Single and paired swaps in a nanobody against an aminotransferase-fold enzyme

The target is an aminotransferase class III-fold pyridoxal phosphate-dependent enzyme from Hyphomicrobiales, and the sequence shown may be only one domain of it. The binder is a nanobody, a single antibody domain that contacts its target mainly through three loops, CDR1 to CDR3. Residues are numbered sequentially along each chain as shown, not by an antibody scheme.

Target sequence: MKSLEKLFSRRLLAIAQKHPSVQRVAGQGLHWTVELHGPDWRSWRADTTEDPIASRVATRALEAGAVIGTSGEQVSLFLAPPLVISDREADQLLDALDHGLDIADEEHR

Starting binder sequence: QVQLVESGGGLVQAEGSLRLSCLVSGDISDDYSEGWYRQAPGKQREFVARIYDSGTIFYADSVRGRFTISKDNSKKTLYLQMGSLQPEDTAVYYCRLSDGRIYWGQGTQVTVSS

Structures and binding outcomes alike are computed from models, not measured.

The modelled site on the target is mostly helical and rich in charge. Arg10, Arg11, Lys18 and Arg88 supply positive charge, while Asp91, Asp95, Asp98 and Asp102 supply negative charge. His99 lies among the acidic residues, and Ala14, Ala64 and Ala96 offer small nonpolar surfaces.

In the starting design, binder Asp31 (CDR1) forms a salt bridge with target Arg10 and rests against target Ala14. In CDR2, binder Arg50 pairs with target Asp102 and hydrogen-bonds to target His99. Binder Tyr52, Ser54, Thr56 and Phe58 all reach target Asp95, and Tyr52 and Phe58 also contact target His99. Binder Arg96 (CDR3) forms a salt bridge with target Asp102. Framework residues Tyr37 and Phe47 contribute a hydrogen bond to target Asp102 and packing against target His99. Each variant below is built on the best design so far and compared with it.

Variant 1. The swap is Gly100Leu, in CDR3 of the binder. Gly100 has no side chain beyond hydrogen and makes only marginal contact with target Lys18. The variant is predicted to destabilize the complex strongly, so the starting design remains the best so far. The model finds no reliable placement for the binder, and Leu100 therefore has no contacts that can be trusted. A likely reason is that this spot has little room for a bulky nonpolar side chain.

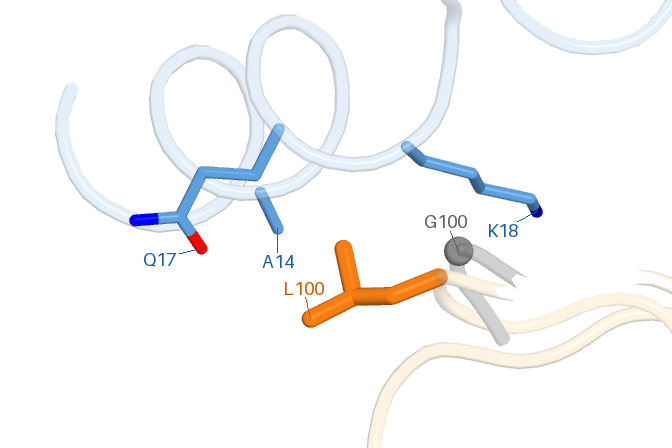
Gly100Leu in close-up, with the old side chain in gray, the new one in orange, and target residues Ala14, Gln17 and Lys18 in blue. These views use one predicted model apiece and draw its polar contacts as dashes; the text counts only contacts that most of the models share.

Variant 2. Here the swap is Phe58Leu, in CDR2. The aromatic ring of binder Phe58 packs against target Ala64, Asp95, Ala96 and His99. Replacing it is predicted to destabilize the complex by a wide margin, and the best design so far is unchanged. The binding pose becomes uncertain. Leucine is still nonpolar but smaller and without a ring, so lost packing may be the cause.

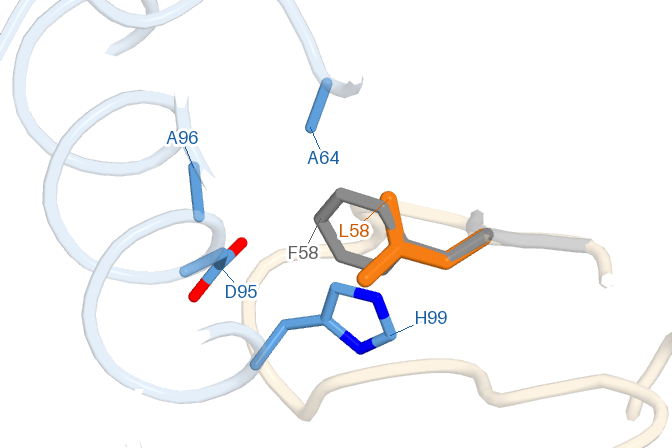
Phe58Leu in close-up, with target residues Ala64, Asp95, Ala96 and His99.

Variant 3. Thr56Arg changes another CDR2 residue of the binder. Thr56 hydrogen-bonds to target Asp95 and packs against it. With arginine in its place, the complex is predicted to be strongly destabilized, and the swap is not kept. No dependable contacts remain to be read for Arg56. Its positive charge should suit target Asp95, so the charge at that contact does not explain the result; the much larger side chain may.

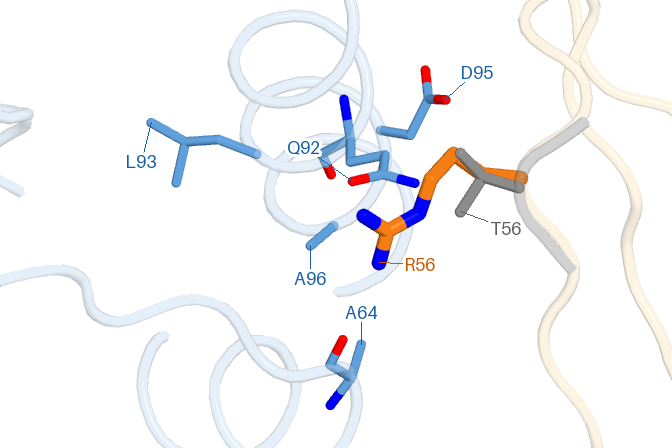
Thr56Arg in close-up, with target residues Ala64, Gln92, Leu93, Asp95 and Ala96.

Variant 4. Two swaps come together: Ser33Asp in CDR1 and Arg96Val in CDR3. Binder Ser33 only grazes target Lys18 and Asp98, whereas binder Arg96 holds a salt bridge with target Asp102. The pair is predicted to destabilize the complex severely, leaving the starting design in place. The modelled interface is no longer well defined. Valine carries no charge to pair with target Asp102, which may contribute, but the two swaps cannot be judged separately.

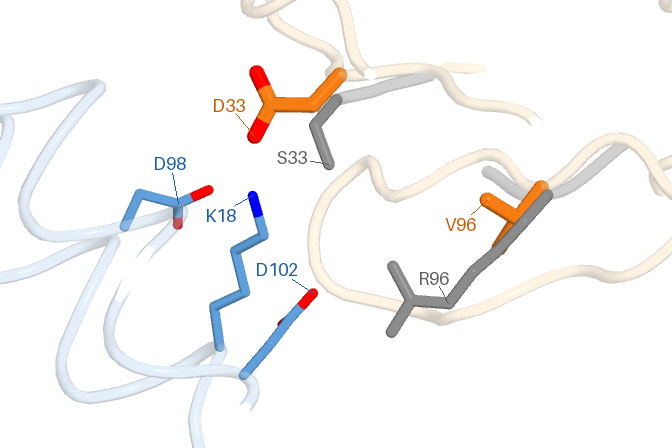
Ser33Asp and Arg96Val in close-up, with target residues Lys18, Asp98 and Asp102.

Variant 5. Tyr52Thr alters the middle of CDR2. Binder Tyr52 packs against target Asp95 and Asp98, and its side chain hydrogen-bonds to Asp98 and to the backbone of target His99. A large predicted destabilization follows, and Tyr52 stays. The position of the binder on the target becomes unclear. Threonine can still hydrogen-bond, but it is small and has no aromatic ring, so missing packing surface is the likelier problem.

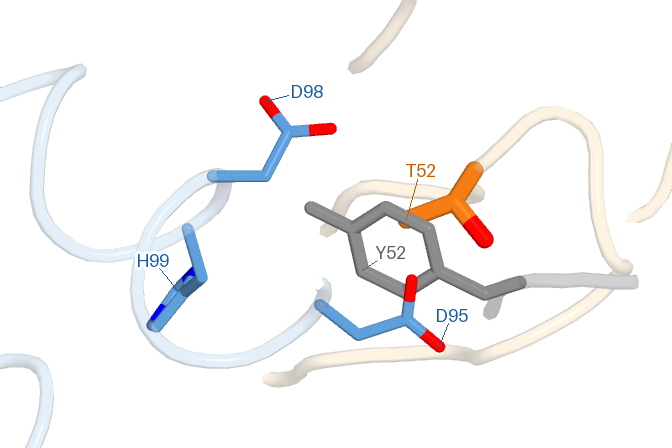
Tyr52Thr in close-up, with target residues Asp95, Asp98 and His99.

Variant 6. The same binder residue is changed differently, by Tyr52Asn. The contacts at stake are again the packing on target Asp95 and Asp98 and the hydrogen bonds to Asp98 and the His99 backbone. Asparagine, too, is predicted to destabilize the complex strongly, and the best design so far does not change. The model again cannot settle on a pose. Asparagine offers polarity without a ring, which suggests that hydrogen-bonding ability alone is not enough here.

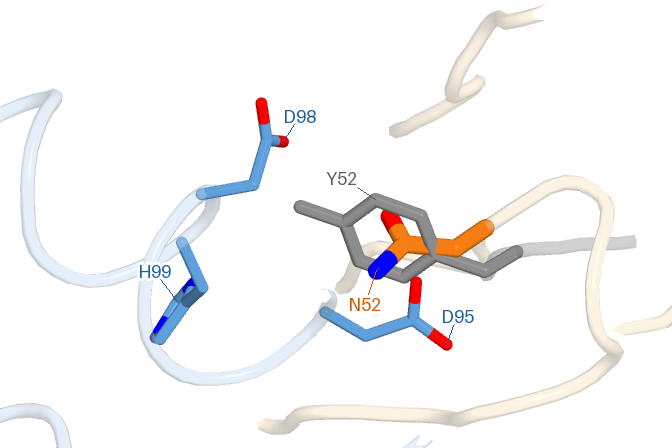
Tyr52Asn in close-up, with target residues Asp95, Asp98 and His99.

Variant 7. Arg50Tyr and Phe58Tyr are made together in CDR2. Binder Arg50 forms a salt bridge with target Asp102 and a hydrogen bond to target His99; binder Phe58 packs on target Ala64, Asp95, Ala96 and His99. Together the swaps are predicted to be strongly destabilizing, and neither is carried forward. The interface is not reliably modelled. Tyrosine cannot replace the positive charge of Arg50, a plausible cause, though the effect of Phe58Tyr is not isolated.

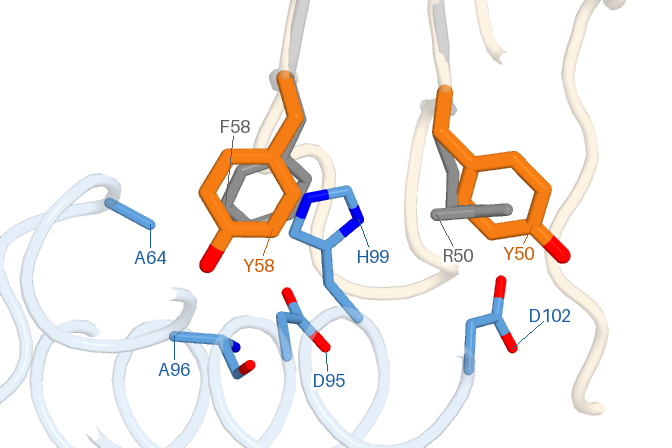
Arg50Tyr and Phe58Tyr in close-up, with target residues Ala64, Asp95, Ala96, His99 and Asp102.

Variant 8. Ser98His is a CDR3 swap. Binder Ser98 makes only slight contact with target Lys18. The variant is predicted to stabilize the complex, and it becomes the best design so far, with His98 carried forward. His98 packs against target Lys18, and its backbone hydrogen-bonds to the same residue. The larger side chain probably provides contact surface that serine lacks.

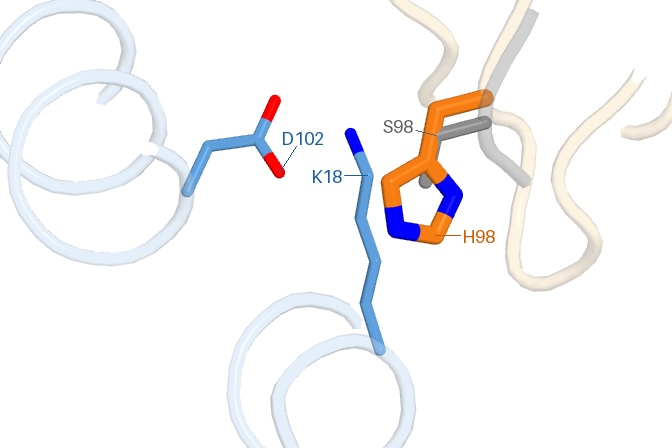
Ser98His in close-up, with target residues Lys18 and Asp102.

Variant 9. Tyr52Phe and Phe58Ile are combined in CDR2. Binder Tyr52 packs on target Asp95 and Asp98 and hydrogen-bonds to Asp98 and the His99 backbone, while binder Phe58 covers target Ala64, Asp95, Ala96 and His99. The pair is predicted to stabilize the complex, and both swaps are kept. Phe52 loses the hydrogen bonds but packs on target Asp95, Asp98 and His99; Ile58 keeps only target Ala64 and His99. Elsewhere, the backbone of binder Asp31 gains a hydrogen bond to target Lys18, and binder Arg50 gains a salt bridge with target Asp98, although it also sits near the like charge of Lys18. The added charge pairing may offset the lost hydrogen bonds, but the share of each swap is unknown.

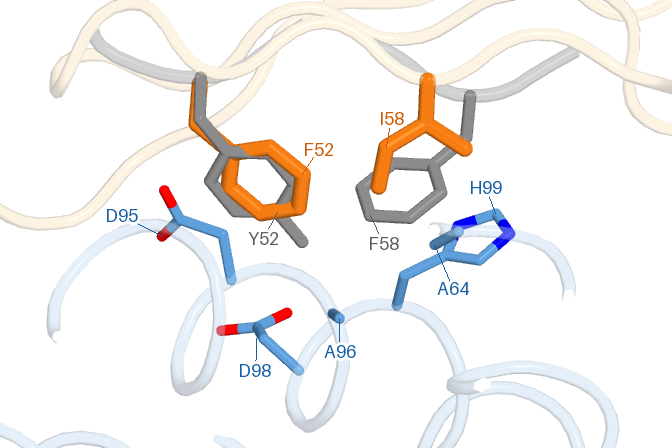
Tyr52Phe and Phe58Ile in close-up, with target residues Ala64, Asp95, Ala96, Asp98 and His99.

Variant 10. Asp31Val changes CDR1. In the best design so far, binder Asp31 forms salt bridges with target Arg10 and Arg11, and its backbone hydrogen-bonds to target Lys18. The swap is predicted to destabilize the complex strongly, so Asp31 is retained. Val31 finds no lasting partner on the target. Binder Tyr32 now packs on target Lys18, but Arg50 loses its packing on target His99, and Ser54 its packing on target Asp91. An uncharged valine cannot pair with the two arginines, which probably accounts for much of the loss.

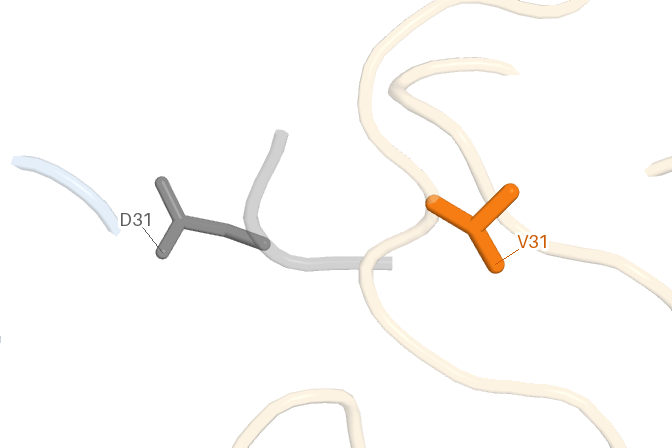
Asp31Val in close-up, with no target residue close enough to be drawn.

Variant 11. Phe52Ile in CDR2 is paired with Arg96Glu in CDR3. Binder Phe52 packs on target Asp95, Asp98 and His99, and binder Arg96 forms a salt bridge with target Asp102. The outcome is a large predicted destabilization, and neither swap is kept. The pose cannot be assigned with confidence. Glutamate would bring negative charge toward target Asp102, a likely source of repulsion, but the loss of the Phe52 ring could matter as well.

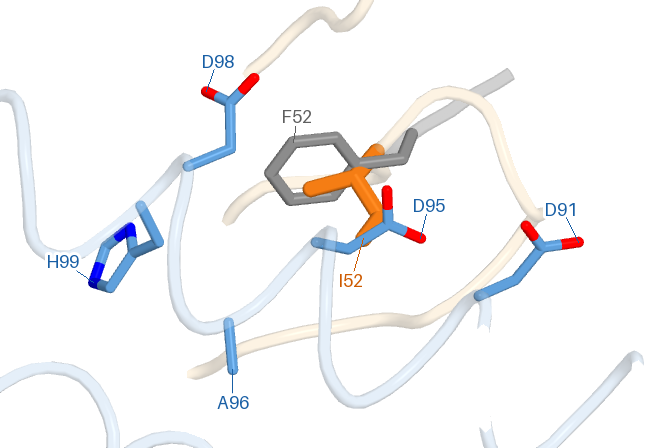
Phe52Ile and Arg96Glu, viewed at position 52, with target residues Asp91, Asp95, Ala96, Asp98 and His99.

Variant 12. Ser54Thr is a small change in CDR2. Binder Ser54 hydrogen-bonds to target Asp95, packs on target Asp91, and makes a backbone hydrogen bond to target Arg88. The swap is predicted to stabilize the complex, and Thr54 joins the best design so far. All those contacts persist, and Thr54 also packs on target Asp95. Binder Asp31 gives up its salt bridge with target Arg11. Threonine keeps the hydroxyl and adds a methyl group, which may explain the extra packing.

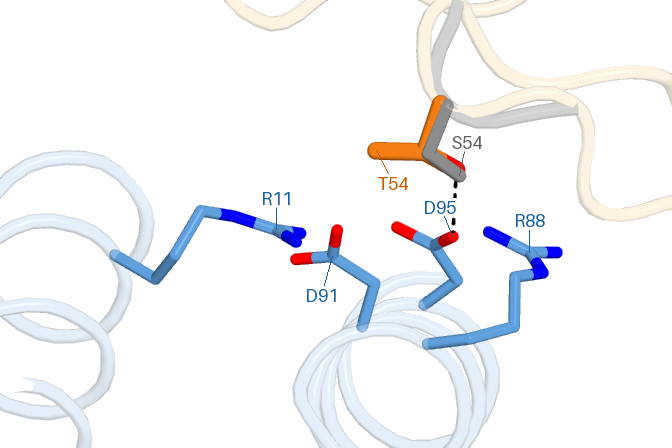
Ser54Thr in close-up, with target residues Arg11, Arg88, Asp91 and Asp95.

Variant 13. Phe52Leu is combined with Asp99Glu in CDR3. Binder Phe52 packs on target Asp95, Asp98 and His99; binder Asp99 has only a glancing contact with target Lys18. The complex is predicted to be strongly destabilized, and the best design so far stands. No trustworthy contacts emerge for either new residue. Leucine is nonpolar but not aromatic, a possible reason, though the contribution of Asp99Glu is not separated.

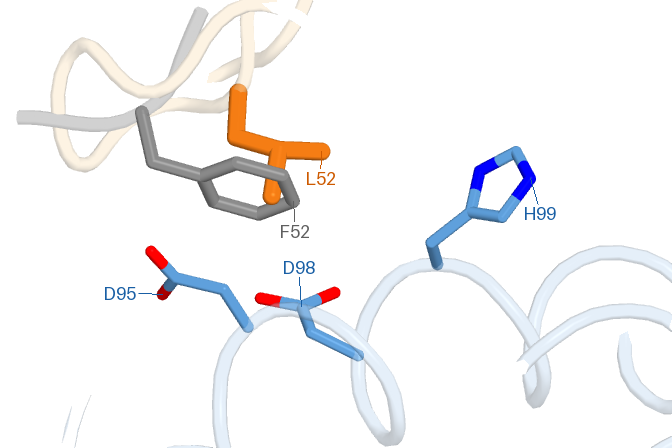
Phe52Leu and Asp99Glu, viewed at position 52, with target residues Asp95, Asp98 and His99.

Variant 14. Ile58Tyr returns an aromatic residue to this CDR2 position. Binder Ile58 packs on target Ala64 and His99. The swap is predicted to destabilize the complex strongly, and Ile58 is retained. Yet Tyr58 packs on target Ala64, Asp95, Ala96 and His99, and its side chain hydrogen-bonds to the backbone of Ala96. The contacts, richer than before, do not explain the result.

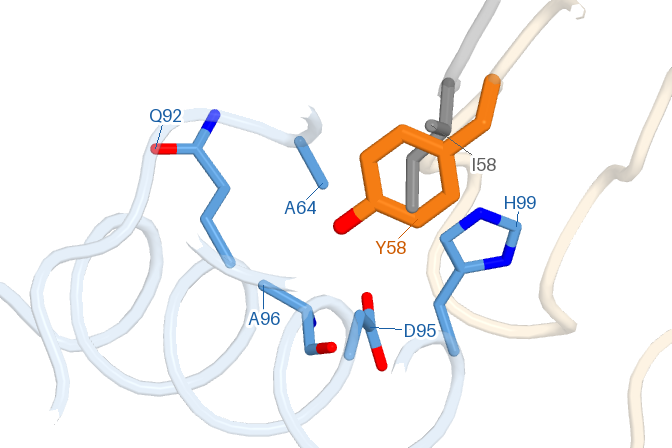
Ile58Tyr in close-up, with target residues Ala64, Gln92, Asp95, Ala96 and His99.

Variant 15. Phe52Gln puts a polar side chain in CDR2. Binder Phe52 packs on target Asp95, Asp98 and His99. Glutamine is predicted to destabilize the complex by a large margin, and Phe52 remains. The binder's placement is left unresolved. Glutamine has reach and polarity but no aromatic ring, and that absence is the probable weakness.

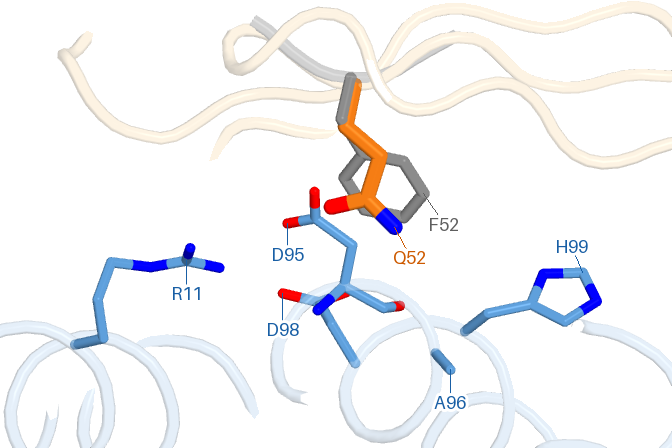
Phe52Gln in close-up, with target residues Arg11, Asp95, Ala96, Asp98 and His99.

Variant 16. Arg50Trp replaces a charged CDR2 residue. Binder Arg50 forms salt bridges with target Asp98 and Asp102, and hydrogen-bonds to and packs on target His99, despite the like charge of nearby Lys18. The swap is predicted to be strongly destabilizing and is not adopted. The model offers no secure pose. Tryptophan is large and aromatic but uncharged, so it cannot form the two salt bridges.

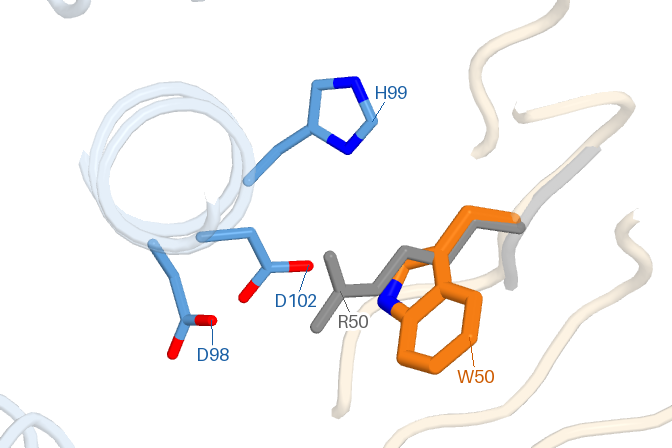
Arg50Trp in close-up, with target residues Asp98, His99 and Asp102.

The overall best design is therefore the one reached with Ser54Thr. It carries four swaps relative to the start: Tyr52Phe, Ser54Thr, Phe58Ile and Ser98His. Its complex is predicted to be far more stable than that of the starting design, and its interface is modelled with confidence.

Final binder sequence: QVQLVESGGGLVQAEGSLRLSCLVSGDISDDYSEGWYRQAPGKQREFVARIFDTGTIIYADSVRGRFTISKDNSKKTLYLQMGSLQPEDTAVYYCRLHDGRIYWGQGTQVTVSS

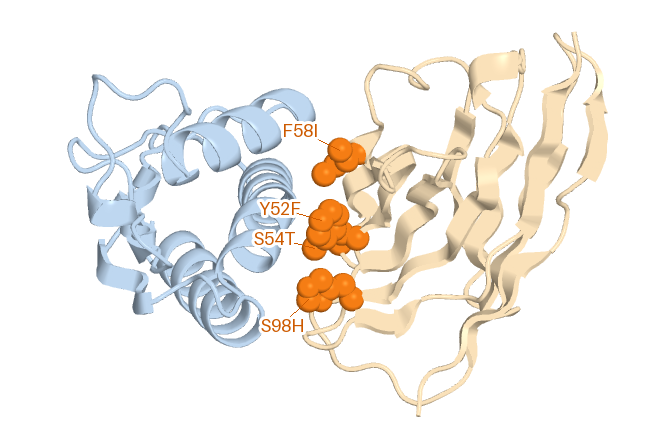
The whole final complex, with the target in pale blue, the binder in pale orange, and the side chains that differ from the start as orange spheres.

What the predictions favor at this site is a binder that matches the target's charges and places an aromatic ring among its acidic residues. Position 31 favors a negative side chain facing target Arg10; valine fails there. Position 50 favors arginine, which answers target Asp98 and Asp102; tryptophan fails alone, and tyrosine fails alongside another swap. Arginine at position 96 pairs with target Asp102, but its replacements were only tried in company, so its own weight is less certain.

Position 52 favors an aromatic side chain against target Asp95, Asp98 and His99. Threonine, asparagine and glutamine each fail there alone, while isoleucine and leucine fail only in paired tests. Position 54 favors a small hydroxyl side chain, with threonine ahead of serine, and position 56 is better left as threonine than made arginine.

Position 58 is subtle. Isoleucine is favored together with Phe52, but leucine fails beside Tyr52 and tyrosine fails beside Phe52, so neither nonpolar character nor a count of contacts is a safe guide. In CDR3, histidine at position 98 gains a hold on target Lys18, whereas leucine at position 100 is best avoided.